Mutations in a minibinder against 2-amino-thiazoline-4-carboxylic acid hydrolase

The starting design was a helical minibinder of 64 residues that lay against helices of its target, 2-amino-thiazoline-4-carboxylic acid hydrolase.

Target: MAKGNSTQFERFKAQMAVLVPLVRRLREEFGEAKADALVGEVLDAEARTQGERLAAAGRVNRESIWRGAEVFAAGGAMEFETVSESESEFGFDVRRCSYAEHMEKIGATDLGPLLACGADAPTAEGMGIAFERRQTLITGGSCCDFRYRVDSN

Starting design: MREKVREIFEELSKDVPPEVALIKLGYFIFDDDFYDDEDFDSDDYEFLIEEFRELMEEFFERRR

Backbone model:
């Protein structure tokens, strides 16, 4: 995954340094609705493709999804607690998220759903599993409540 | 490094409109896998951010 000293959160910060200005310029050129739809469609497609790769690699199970959350939490970027009803119904709750805090710090909270949180549902779609999240920290919720259902026996 | 970013943008632009290529580039440019045979860390990020911003400004300038 990351080489040297880079965490996923460090890459995210660099990523936002280019994507936030880009989205703002696209909005100026094409209008807000069209720009946001274009950006969202591209990012959703990339996330869906990533989910398909995970499914092809056999990494669509509770342990793999929890390991993914740990990668995002590296360096203390997320505080989360795992939740599991079974091997096929599980998730995690994020109670503090540096990704959301960073969007607020750089004045881009309005772009948080599009750029920071938008990949989760399309990734699950690509993996072929059910996904639900009823609240997020960036929209004022008390946590981000990730829930997955995998058809496995 | 500077030539690599533009080379990738041009390659992406062969398959999609250039505004889509910019979005994809911004999304991927900081991934170590993207740079397969280079040691890569956060010190490189500032250079890549500047390279991307130059490319972005060229794109929007051409549309005028």
């Amino acid at each position: 995954m990351a080489k040297g000293n880079s965490t996923q959160f460090e890459r995210f910060k660099a990523q936002m340094a280019v994507l936030v200005p880009l989205v703002r310029r696209l909005r100026e050129e094409f209008g807000e609705a069209k720009a946001d739809a274009l950006v969202g469609e591209v990012l959703d497609a990339e996330a869906r493709t990533q989910g398909e790769r995970l499914a092809a690699a056999g990494r669509v199970n509770r342990e793999s999804i929890w390991r993914g959350a740990e990668v995002f939490a590296a360096g203390g970027a997320m505080e989360f607690e795992t939740v599991s009803e079974s091997e096929s119904e599980f998730g995690f709750d994020v109670r503090r998220c540096s990704y959301a805090e960073h969007m607020e710090k750089i004045g881009a909270t309005d772009l948080g759903p599009l750029l920071a949180c938008g990949a989760d549902a399309p990734t699950a779609e690509g993996m072929g599993i059910a996904f639900e999240r009823r609240q997020t920290l960036i929209t004022g919720g008390s946590c981000c409540d990730f829930r997955y259902r995998v058809d496995s026996n | 490094m500077r030539e690599k970013v533009r080379e990738i943008f041009e390659e992406l632009s062969k398959d999609v409109p250039p505004e889509v290529a910019l979005i994809k580039l911004g999304y991927f440019i900081f991934d170590d896998d993207f740079y397969d045979d280079e040691d890569f860390d956060s010190d490189d990020y500032e250079f890549l951010i500047e390279e991307f911003r130059e490319l972005m400004e060229e794109f929007f300038e051409r549309r005028r």

The binder's second helix rested on the target's Leu38, Val39, Val42, Leu43 and Glu46, and its fourth ran along the target from Arg11 to Phe30. All structures and binding effects were computed, not measured. Mutated positions belong to the binder, and their contact partners to the target.

1. Leu22Val, Asp31Asn and Ile49Phe replaced residues that touched, respectively, target Leu22, Arg11 (faintly), and Ala14, Ala17 and Val18. The predicted complex was far less stable. Phe49 lost target Ala14, and the binder's Tyr45 left Ser6 and Arg11, suggesting that the ring fitted poorly.

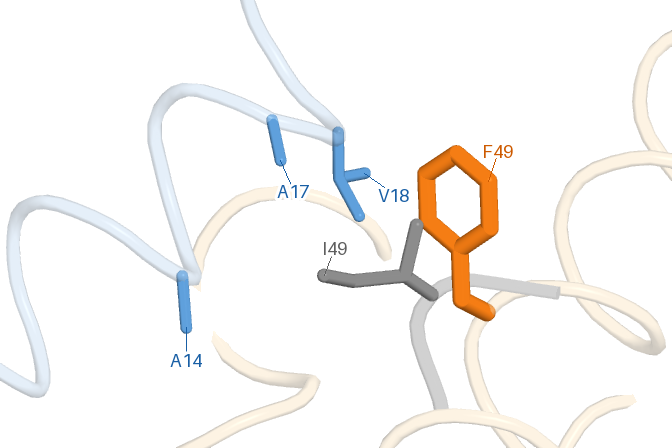
Ile49Phe beside target Ala14, Ala17 and Val18, with the old side chain gray, the new one orange and the target blue. These views use one predicted model apiece and draw its polar contacts as dashes; the text counts only contacts that most of the models share.

2. Tyr45Phe, Arg53His and Leu55Val altered the fourth helix. Tyr45 had hydrogen-bonded to target Ser6 and covered Arg11 and Ala14, Arg53 had bonded to the Ala17 backbone, and Leu55 had no lasting partner. Modelled binding moved upward, making this the running best. Phe45 kept the packing and His53 the backbone bond, so the hydroxyl appeared dispensable, though no single mutation could be credited.

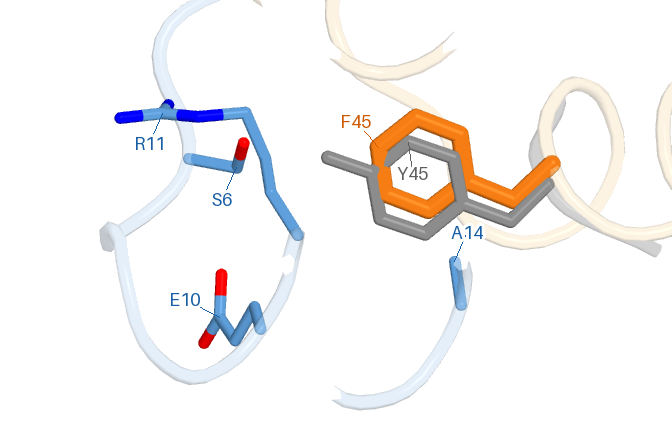
Tyr45Phe with target Ser6, Arg11 and Ala14.

3. Leu22Pro, Glu38Trp and Asp39Val replaced a contact with target Leu22 and two acids that grazed Lys3. The binder was predicted to hold the target less firmly. Val39 reached target Asn5, but the binder's Met56 lost Pro21 and Leu22. Proline, lacking a backbone hydrogen donor, may have distorted the second helix.

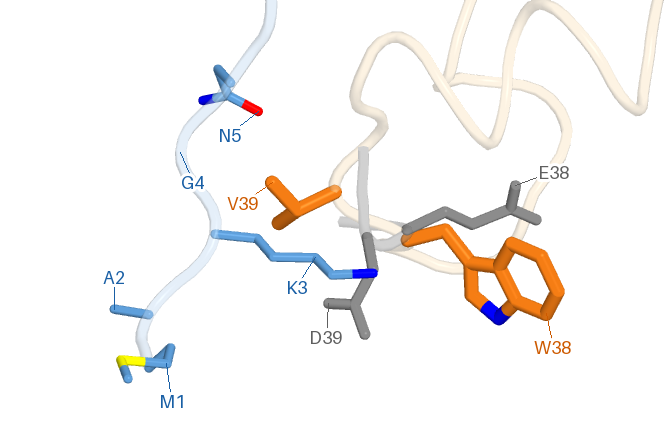
Glu38Trp and Asp39Val near target Lys3 and Asn5.

4. Asp39Gln, Phe52Ile and Glu57Pro changed residues that had brushed target Lys3, covered Val18 and Leu22, and paired with Arg25, respectively. According to the prediction, the binder became much worse at holding the target. No reliable placement emerged; losing a ring and a salt bridge while putting proline in a helix could explain this.

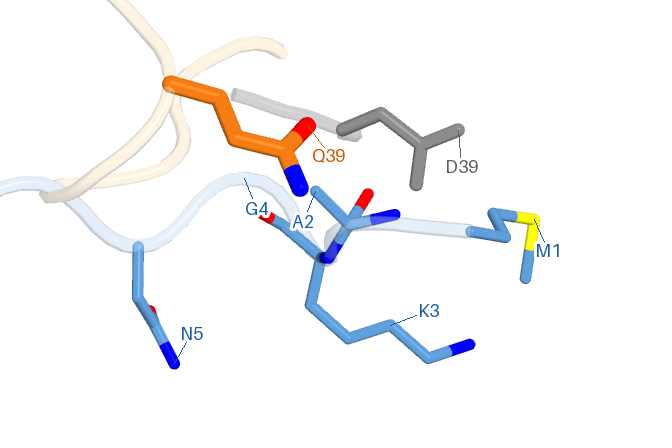
Asp39Gln, overlaid on the earlier design's pose, near target Lys3 and Asn5.

5. Leu22Tyr and Phe52Trp enlarged two residues touching target Leu22, while Glu57Lys reversed the charge facing Arg25. This was a large downgrade to predicted binding. The binder's position was uncertain, plausibly because the rings crowded each other and lysine repelled the arginine.

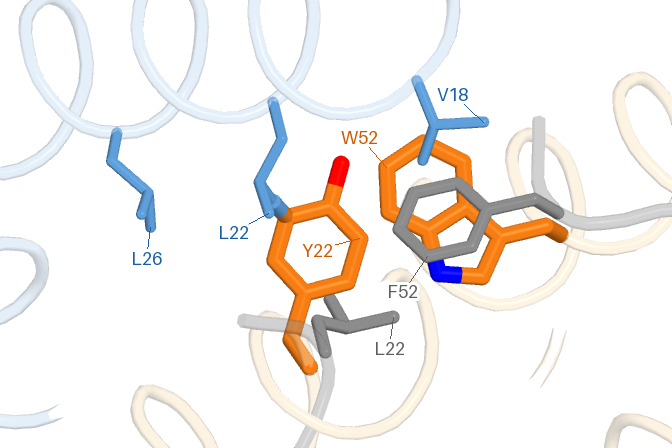
Phe52Trp and Leu22Tyr with target Val18, Leu22 and Leu26.

6. Tyr27Ala, Phe52Pro and Arg63Leu removed side chains lying on target Leu43 and Glu46, Val18 and Leu22, and Glu29 and Phe30, respectively. The computed complex was much less stable. Ala27 kept a backbone bond to target Gln15, but its only packing was on Leu19, and Pro52 touched only Pro21. Losing two rings probably hollowed out the interface.

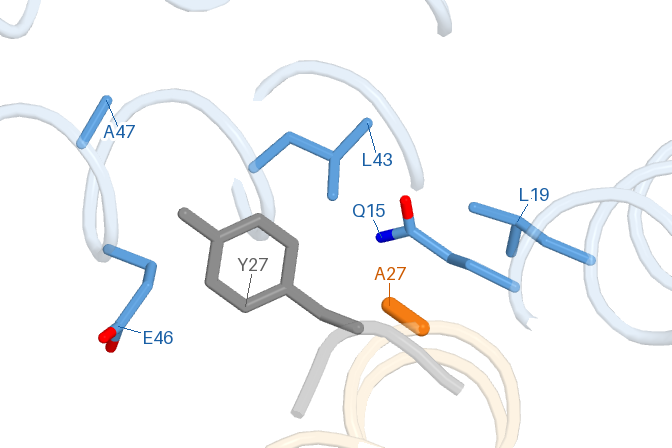
Tyr27Ala with target Gln15, Leu19, Leu43 and Glu46.

7. Tyr35Thr, Asp39Gly and Arg63Leu replaced a residue with no stable contact, one skimming target Lys3, and one salt-bridged to Glu29. Per the model, binding rose, and this became the running best. Thr35 and the backbone of the binder's Phe30 hydrogen-bonded to target Arg11, which lost its salt bridge to the binder's Asp32. Leu63 still leaned on target Glu29. The new bonds may have outweighed both lost bridges.

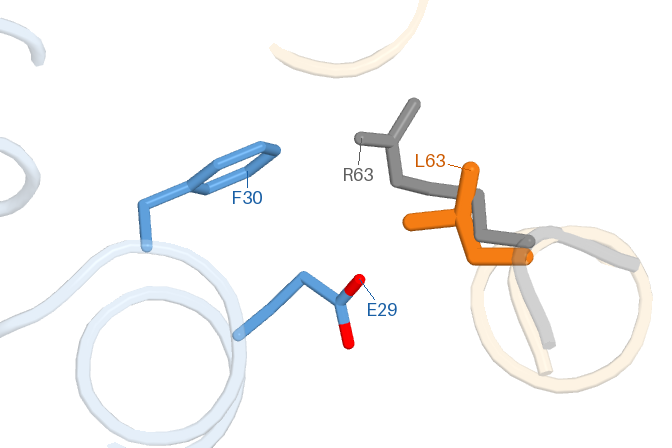
Arg63Leu beside target Glu29 and Phe30.

8. Glu19Ile, Lys24Phe and Met56Arg changed residues that touched target Leu38, formed a salt bridge with Glu46, and covered Pro21 and Leu22, respectively. In the model, the binder held the target about as firmly, and the running best was retained. Ile19 added target Leu26 and Phe30, perhaps offsetting the lost bridge and Pro21 contact.

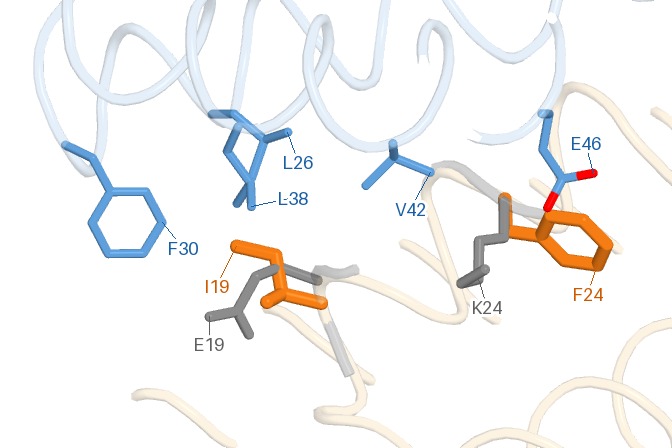
Glu19Ile and Lys24Phe with target Leu26, Phe30, Leu38 and Glu46.

9. Pro17Ser altered a loop residue without a regular partner, while Asp32Glu and Thr35Val altered two touching target Arg11. The binder was predicted to be no better or worse at holding the target, so nothing was carried forward. Glu32 and Val35 both rested on that arginine, but the bonds from binder positions 30 and 35 disappeared, suggesting that packing could substitute for them.

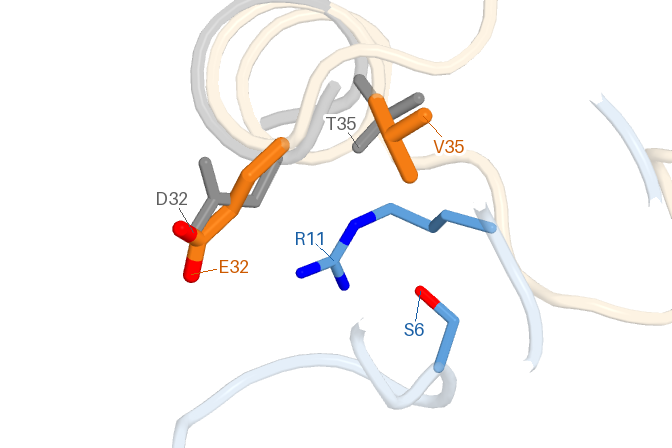
Asp32Glu and Thr35Val near target Ser6 and Arg11.

10. Ile23Trp, Thr35Glu and Ile49His replaced residues seated on target Leu26, Leu38, Val39, Val42 and Leu43, bonded to Arg11, and lying on Ala14, Ala17 and Val18, respectively. They were a major downgrade to modelled binding. Glu35 paired with target Arg11, but His49 lost Ala14, and Trp23 reached Leu19, Val23 and Leu115. Its bulk may have displaced the helix.

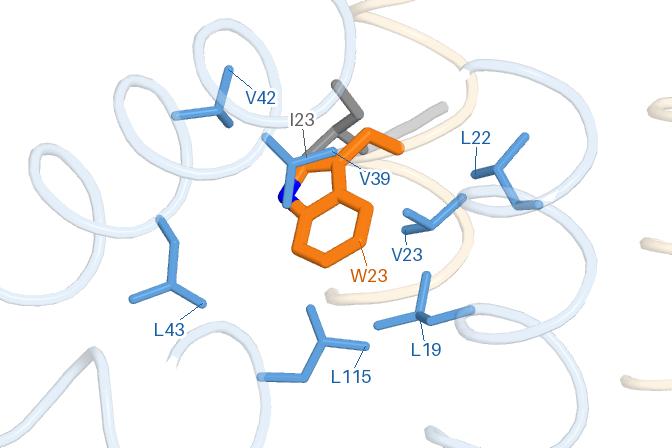
Ile23Trp among target Leu19, Val23, Val39, Leu43 and Leu115.

11. Ile23Leu, Tyr27Leu and Phe45Ser changed two residues touching target Leu43 and the ring over Ser6, Arg11 and Ala14. The predicted complex was less stable. Leu23 exchanged target Leu43 for Leu22, and Leu27 kept the tyrosine's partners. Ser45 made no lasting contact, the likeliest cause.

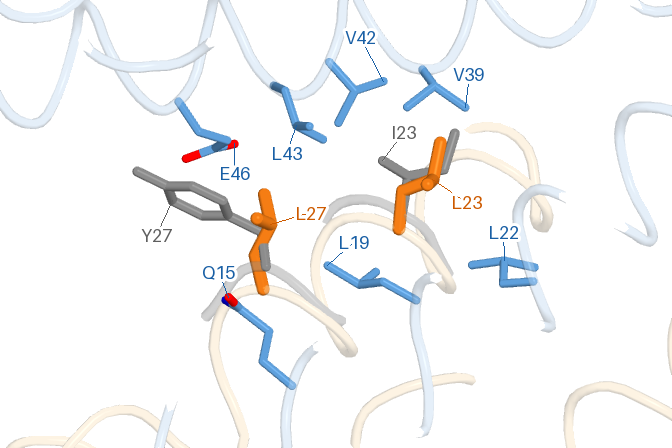
Ile23Leu and Tyr27Leu with target Leu22, Leu43 and Glu46.

12. Tyr27Phe, Phe45Tyr and Phe60Tyr altered rings lying on target Leu43 and Glu46, on Ser6, Arg11 and Ala14, and on Leu22, Arg25, Leu26 and Glu29, respectively. Computed binding moved downward. Phe27 kept its partners and Tyr45 regained the bond to target Ser6, but Tyr60 lost both leucines, which probably suited a hydroxyl poorly.

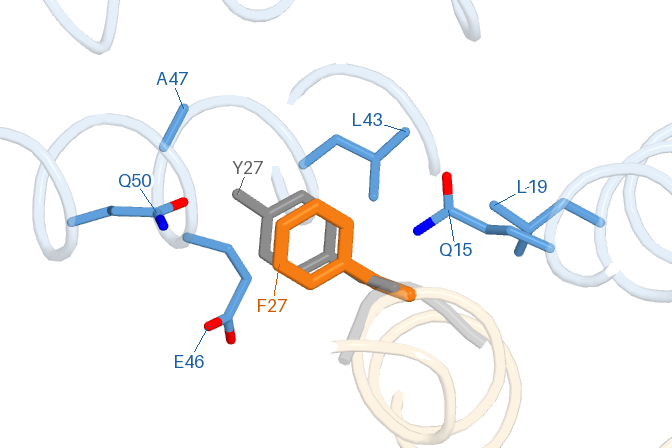
Tyr27Phe with target Gln15, Leu43 and Glu46.

13. Val20Leu, Gly26Val and Phe45Glu replaced a contact with target Val42, a glycine just short of Gln15, Val18 and Leu19, and the ring on Arg11. The binder was predicted to hold far less firmly. Leu20 moved to target Leu38, and Glu45 kept only Ala14. Val26 pressed on the glycine's three neighbours and the binder's Tyr27 lost its bond to Gln15, as though valine wedged the helices apart.

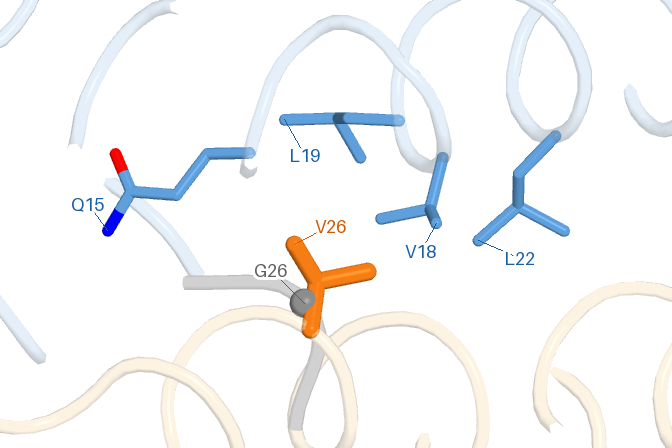
Gly26Val against target Gln15, Val18 and Leu19.

14. Ile23Trp and Tyr27Ile changed the pair on target Leu43, and Phe60Trp the ring over Leu22 and Leu26. According to the prediction, the binder became far worse at holding the target. Trp23 again reached target Leu115, Ile27 lost Leu43 and Glu46, and Trp60 lost Leu22. The larger rings may have forced a poorer seating.

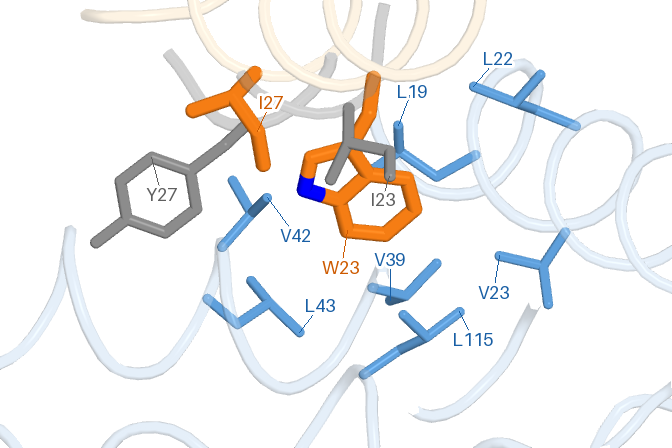
Ile23Trp and Tyr27Ile with target Leu19, Leu43 and Leu115.

15. Leu22Asn, Phe52Leu and Phe60Met changed three residues converging on target Leu22. The result was a steep downgrade to predicted binding. Only polar Asn22 of the three still touched that leucine, which had likely lost much of its hydrophobic cover.

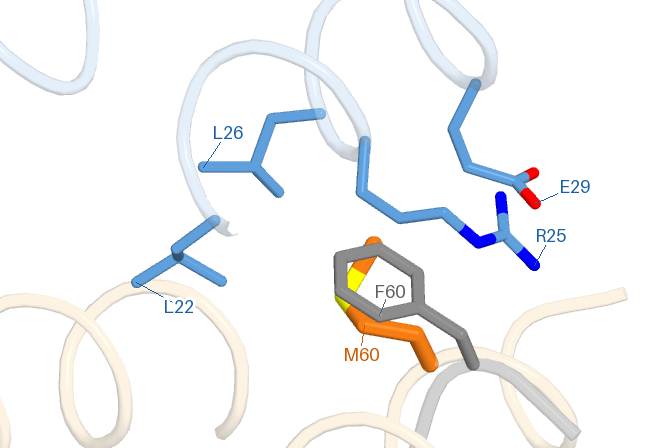
Phe60Met with target Leu22, Arg25, Leu26 and Glu29.

16. Gly26Val, Phe45Gln and Met56Ile replaced the glycine near target Gln15, the ring on Arg11, and a contact with Pro21 and Leu22. The modelled complex was far less stable. Gln45 kept only target Ala14, and Ile56 only Leu22. The binder's Tyr27 again lost its bond to Gln15, consistent with crowding by Val26.

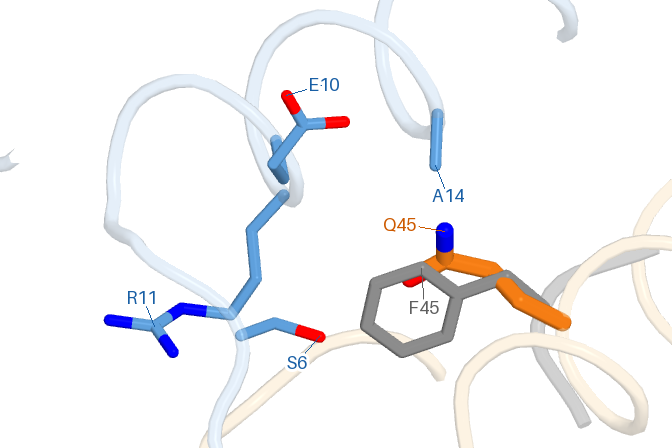
Phe45Gln near target Ser6, Arg11 and Ala14.

The overall best was mutant 7, carrying Tyr35Thr, Asp39Gly, Tyr45Phe, Arg53His, Leu55Val and Arg63Leu. Its interface was modelled with confidence, and its predicted binding was far better than the starting design's.

Final design: MREKVREIFEELSKDVPPEVALIKLGYFIFDDDFTDDEGFDSDDFEFLIEEFHEVMEEFFERLR

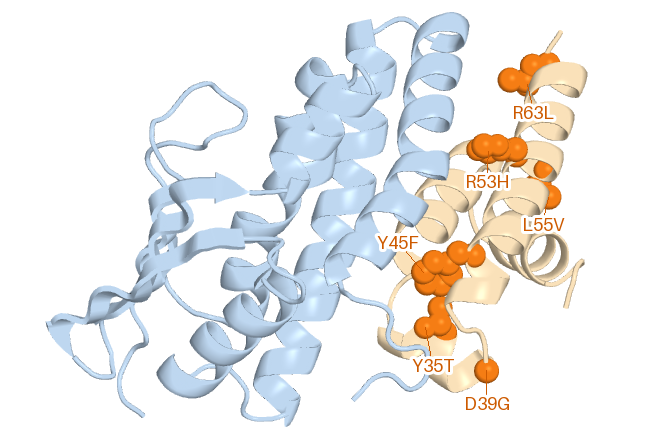
The final complex, with the target pale blue, the binder pale orange and side chains differing from the start as orange spheres.

Because mutations always came in threes, individual preferences remained inferences. The predictions favored closely fitted hydrophobic side chains: the binder's Ile23 among target Leu26, Val39, Val42 and Leu43, Tyr27 over Leu43 and Glu46, Phe45 on Arg11 and Ala14, and Ile49 on Ala14, Ala17 and Val18. They also favored enclosing target Leu22 with the binder's Leu22, Phe52 and Phe60, keeping glycine at binder position 26, and retaining Glu57 opposite target Arg25. Binder positions 19, 24, 32 and 35 appeared more tolerant. The predictions argued against helical prolines, tryptophan at 23, rings at 49, small or polar replacements for Phe45, and substitutes for Phe52 or Phe60.